Scientist: The target is formamidopyrimidine-DNA glycosylase from Alphaproteobacteria, with this sequence: MPELPEVETICNSLKSNVRGSIIKDVGVKTKKLRYKIQTRYIKEILNNRIQSIIRRGKYILFFLSGNFVLLFHMGMSGSFSISDLCSQRKKHDHILFTLENLKRKKKVLAFNDPRKFGCFIIVRKEKISCHRLLHHLGLEPLDDQFNGEALFNILKDTHSLVKSTLMNQNKIVGIGNIYACEALFDAGISPQRDAANISIHEAKKLTASIKKILTKAIKSGGSSLVNYKNVDGKMGYFQSKFSVYKREGEDCKICSKKDTKNSKIIRLKILGRSTYFCPTCQL

The starting minibinder is: MRFVRRLYRQVSPEGQEVVRQLLEWQADIAAGLAGVDDEEEVEEMAGYVNQEILNVVMPYAPELLVAEGQRRFVRELEAQFYRVRREARQ

Colleague: All structures here are predicted, and every binding outcome is computed from them rather than measured.

Scientist: What does Val66Arg do in the binder?

Colleague: Predicted affinity stays about the same, so we keep the starting design as the baseline. Val66 sits in a loop and rests against the target's His159, and arginine does likewise. Its extra length and positive charge find no new partner.

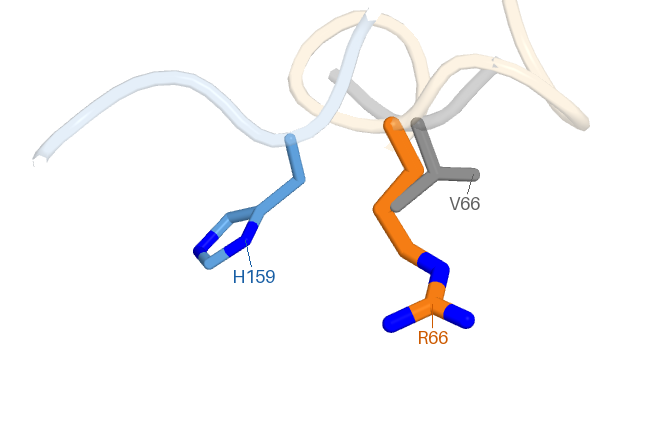
Val66Arg beside the target's His159, with the old side chain in gray, the new one in orange and the target in blue. Only one of the repeated predictions is pictured each time, with dashes for its possible hydrogen bonds; some don't hold up in repeat predictions, and the text doesn't count them.

Scientist: What about reversing a charge with Arg71Glu, in helix 4?

Colleague: There is no clear predicted gain or loss, and the baseline stays. Both side chains lie against the target's Leu271, probably through their hydrocarbon stems, which would make the charge at the tip unimportant. Elsewhere, the binder's Ile29 loses contact with the target's Phe117.

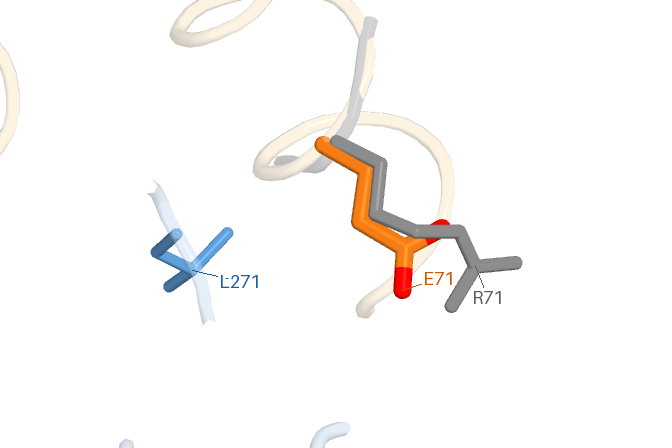
Arg71Glu with the target's Leu271.

Scientist: How does Val56Ala fare, in helix 3?

Colleague: It gives a predicted gain and becomes the baseline. Neither valine nor alanine makes a lasting contact with the target, so the contacts don't explain it. Alanine favors a helix more than beta-branched valine does, and it may help the binder hold its shape.

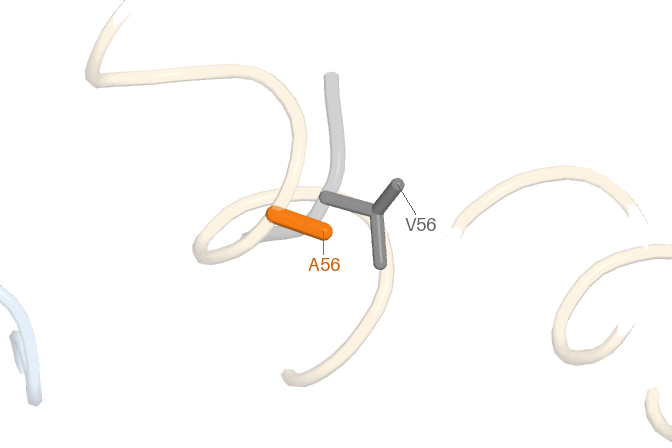
Val56Ala, with no target residue near enough to draw.

Scientist: With Ala56 in place, what happens with Gly35Asp?

Colleague: Predicted affinity is lower, so the change is dropped. This loop glycine grazes the target's Arg115, but aspartate forms no salt bridge there, or any persistent contact. The binder's Tyr48 also loses the target's Met76, and the salt bridge to the target's Lys32 shifts from Glu24 to Asp28. Perhaps the loop needs a backbone shape that glycine adopts more easily.

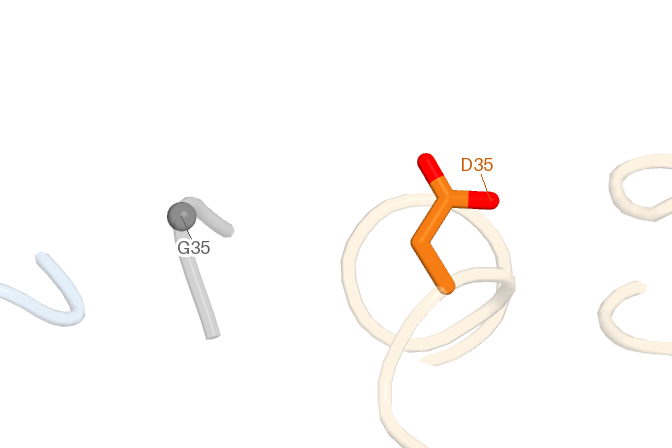
Gly35Asp, with the old binder laid onto the new pose and no target residue close enough to show.

Scientist: And Asn55Phe, in helix 3?

Colleague: The prediction is essentially level, and Asn55 stays. The backbone hydrogen bond between Asn55 and the target's Asn170 gives way to phenylalanine lying against the target's Met167 and Asn168. The binder's Leu22 and Gln51 pick up the target's Phe117 and Arg273, respectively, while its Val18 and Val66 lose Arg132 and His159. These exchanges appear to cancel.

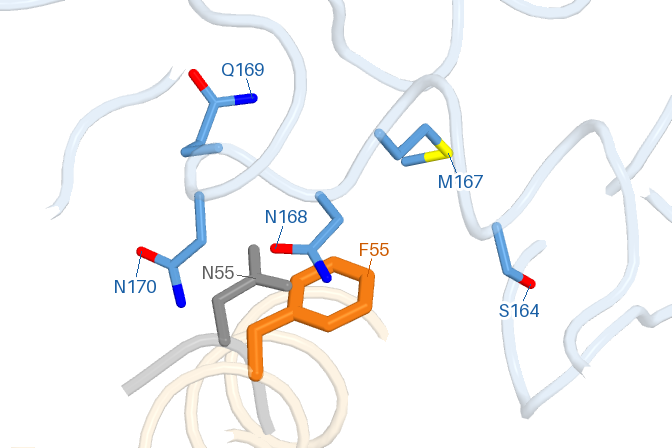
Asn55Phe among the target's Ser164, Met167, Asn168, Gln169 and Asn170.

Scientist: What comes of Glu17Phe, in helix 2?

Colleague: Predicted binding hardly moves, leaving the baseline as it is. Glutamate forms a salt bridge with the target's Arg132, whereas phenylalanine settles against the target's Tyr35. Either the aromatic contact compensates, or the salt bridge contributes little to begin with.

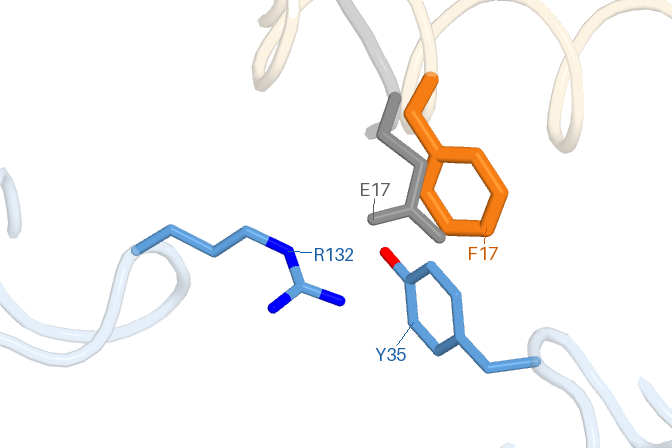
Glu17Phe near the target's Tyr35 and Arg132.

Scientist: How about Leu54Tyr, in helix 3?

Colleague: That brings a large predicted loss, and Leu54 is retained. Leucine only brushes the target's Leu271, and tyrosine has no stable target contact. The effects spread across the binder: Val18 loses the target's Arg132, Asn55 its backbone hydrogen bond to Asn170, and Val66 its contact with His159. I infer that the bulkier ring with its polar hydroxyl fits poorly here and disturbs how the helices sit on the target.

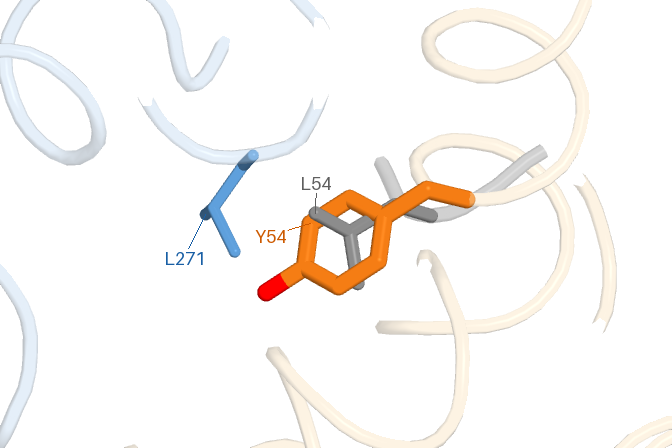
Leu54Tyr alongside the target's Leu271.

Scientist: What does Glu44Asp do in the same helix?

Colleague: It lowers predicted affinity, so glutamate stays. Glu44 makes light contact with the target's Met1, Met76, Arg273 and Ser274, while aspartate just skims the target's Lys246. The charge is the same, so the likely causes are aspartate's shorter reach and its weaker preference for helices.

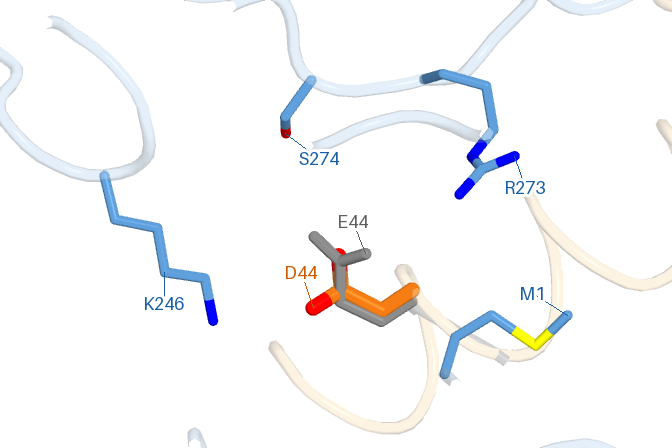
Glu44Asp with the target's Met1, Lys246, Arg273 and Ser274.

Scientist: Back at position 17, what is the result of Glu17Leu?

Colleague: It comes out about even in predicted affinity and isn't adopted. The salt bridge to the target's Arg132 shrinks to a glancing contact. Since both leucine and phenylalanine give up that bridge without a clear cost, it looks dispensable.

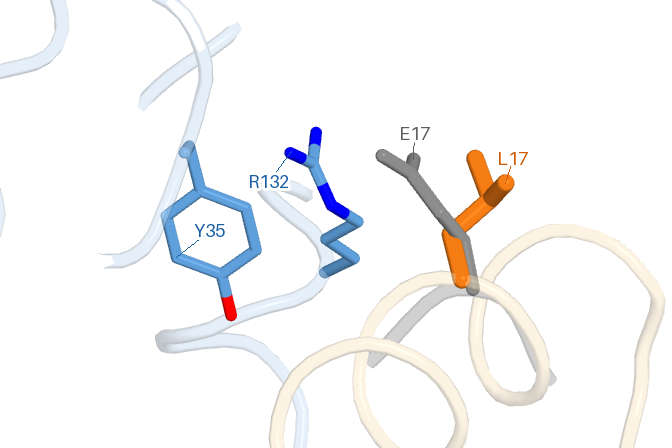
Glu17Leu next to the target's Tyr35 and Arg132.

Scientist: And Val36Tyr, in the loop between helices 2 and 3?

Colleague: The outcome is a predicted loss, so we keep Val36. Valine and tyrosine both lean on the target's Arg115, and the contacts offer no explanation. An aromatic ring can pair well with arginine, but this loop may accommodate a compact side chain more easily.

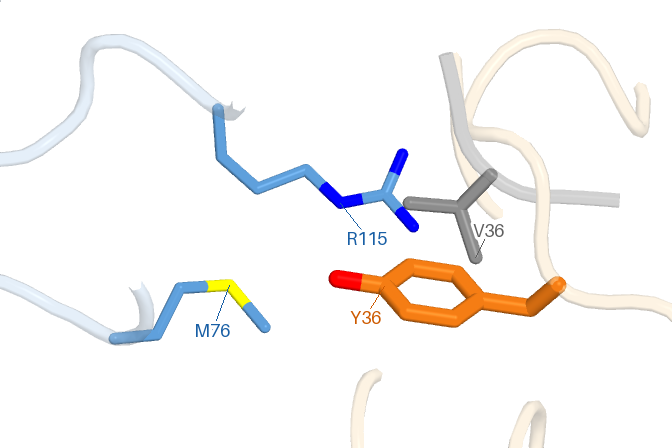
Val36Tyr by the target's Met76 and Arg115.

Scientist: Where does Tyr60Glu, in helix 3, leave us?

Colleague: With lower predicted affinity, and the baseline unchanged. Tyr60 both lies against the target's His136 and hydrogen-bonds to it, whereas glutamate holds on to nothing on the target. The binder's Val18 also loses the target's Arg132, and its Asn55 loses the backbone hydrogen bond to Asn170. Tyrosine's broad ring and hydroxyl seem to suit the histidine in a way that a carboxylate doesn't.

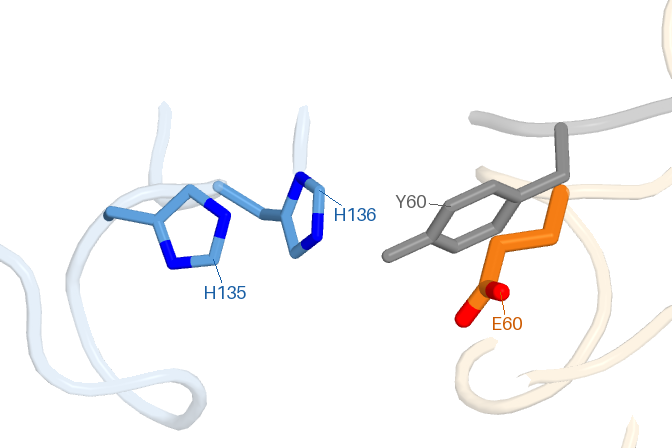
Tyr60Glu near the target's His135 and His136.

Scientist: What about Tyr82Phe, in helix 4?

Colleague: Predicted affinity is higher, and this design, which also carries Ala56, becomes the baseline. Neither ring has a sustained target contact, but the interface shifts elsewhere. The binder's Leu22 now nestles against the target's Arg34 and Tyr35, and its Trp25 hydrogen-bonds to the backbone of the target's Lys116, although Tyr48 loses the target's Met1. Removing the hydroxyl may let the binder's helices fit together differently and present helix 2 better.

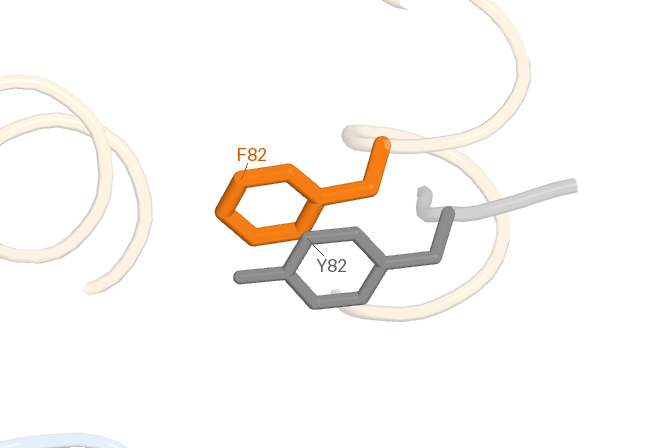
Tyr82Phe, with no target residue within drawing range.

Scientist: From that baseline, how does Leu22Ile do?

Colleague: No real difference is predicted, and leucine remains. Its snug contact with the target's Arg34 and Tyr35 becomes faint with isoleucine, which branches nearer the backbone. That suggests close contact at position 22 isn't, by itself, the reason for the predicted gain from Tyr82Phe.

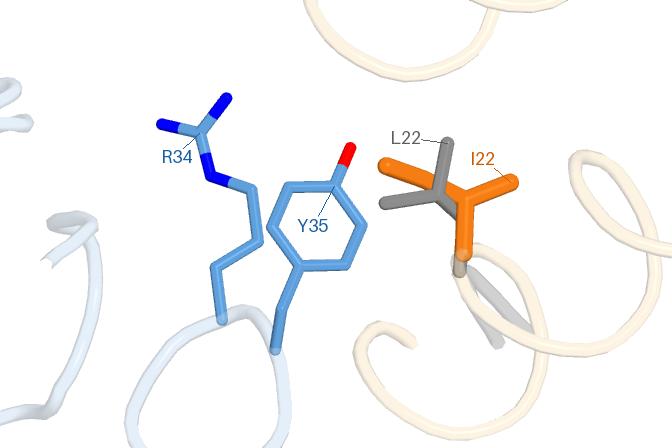
Leu22Ile beside the target's Arg34 and Tyr35.

Scientist: What happens with Ala67Glu, at the start of helix 4?

Colleague: Predicted affinity is roughly unchanged, so Ala67 stays. Alanine touches the target's Ser160 and shares a backbone-to-backbone hydrogen bond with His159. Glutamate keeps both, adds contact with the target's Leu161, and hydrogen-bonds to the Leu161 backbone and to Ser164. The cost of stripping water from a carboxylate and fixing a flexible side chain may offset those additions.

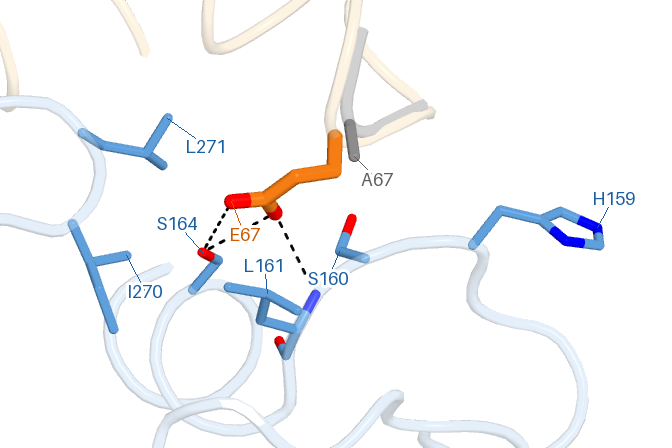
Ala67Glu with the target's His159, Ser160, Leu161, Ser164, Ile270 and Leu271.

Scientist: Which design is best overall?

Colleague: The one carrying Val56Ala/Tyr82Phe. It shows a large predicted gain over the start, and its interface is modelled with confidence. Its sequence is: MRFVRRLYRQVSPEGQEVVRQLLEWQADIAAGLAGVDDEEEVEEMAGYVNQEILNAVMPYAPELLVAEGQRRFVRELEAQFFRVRREARQ

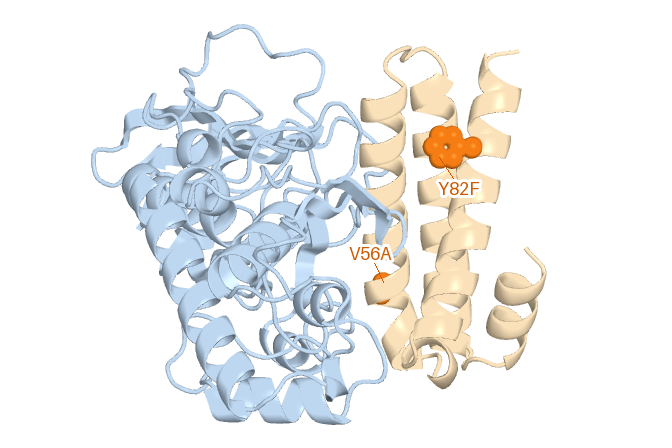
The whole final complex, with the target in pale blue, the binder in pale orange and the side chains that differ from the start as orange spheres.

Scientist: So what does this target want from a binder?

Colleague: The predictions favor a hydrophobic patch over the target's Met76 and Phe117. The binder's Met45 and Tyr48 contact both, and Trp25, Ile29 and Val49 join them at Phe117. Trp25 and Tyr48 also hydrogen-bond to the target's backbone, at Lys116 and Gly75. Around that patch, the binder's acidic Glu24, Asp28, Glu40, Glu43, Glu44 and Glu52 pair with the target's lysines and arginines. Further along, the binder's Asn55 and Ala67 make backbone hydrogen bonds to Asn170 and His159, and helix 4 covers the target's Leu271. Most of these binder positions go unvaried here, so their importance is inferred from the model.

Among the positions that are varied, the predictions favor glycine at 35, compact valine at 36, glutamate's length at 44, leucine at 54 and tyrosine at 60. They argue against aspartate at 35 or 44, tyrosine at 36 and especially 54, and glutamate at 60. Positions 17, 22, 55, 66, 67 and 71 tolerate the alternatives tried, with no predicted reward even where contacts are added. The predicted gains come from alanine at 56 and phenylalanine at 82, neither in steady contact with the target, which suggests that how the binder supports its interface matters alongside the contacts themselves.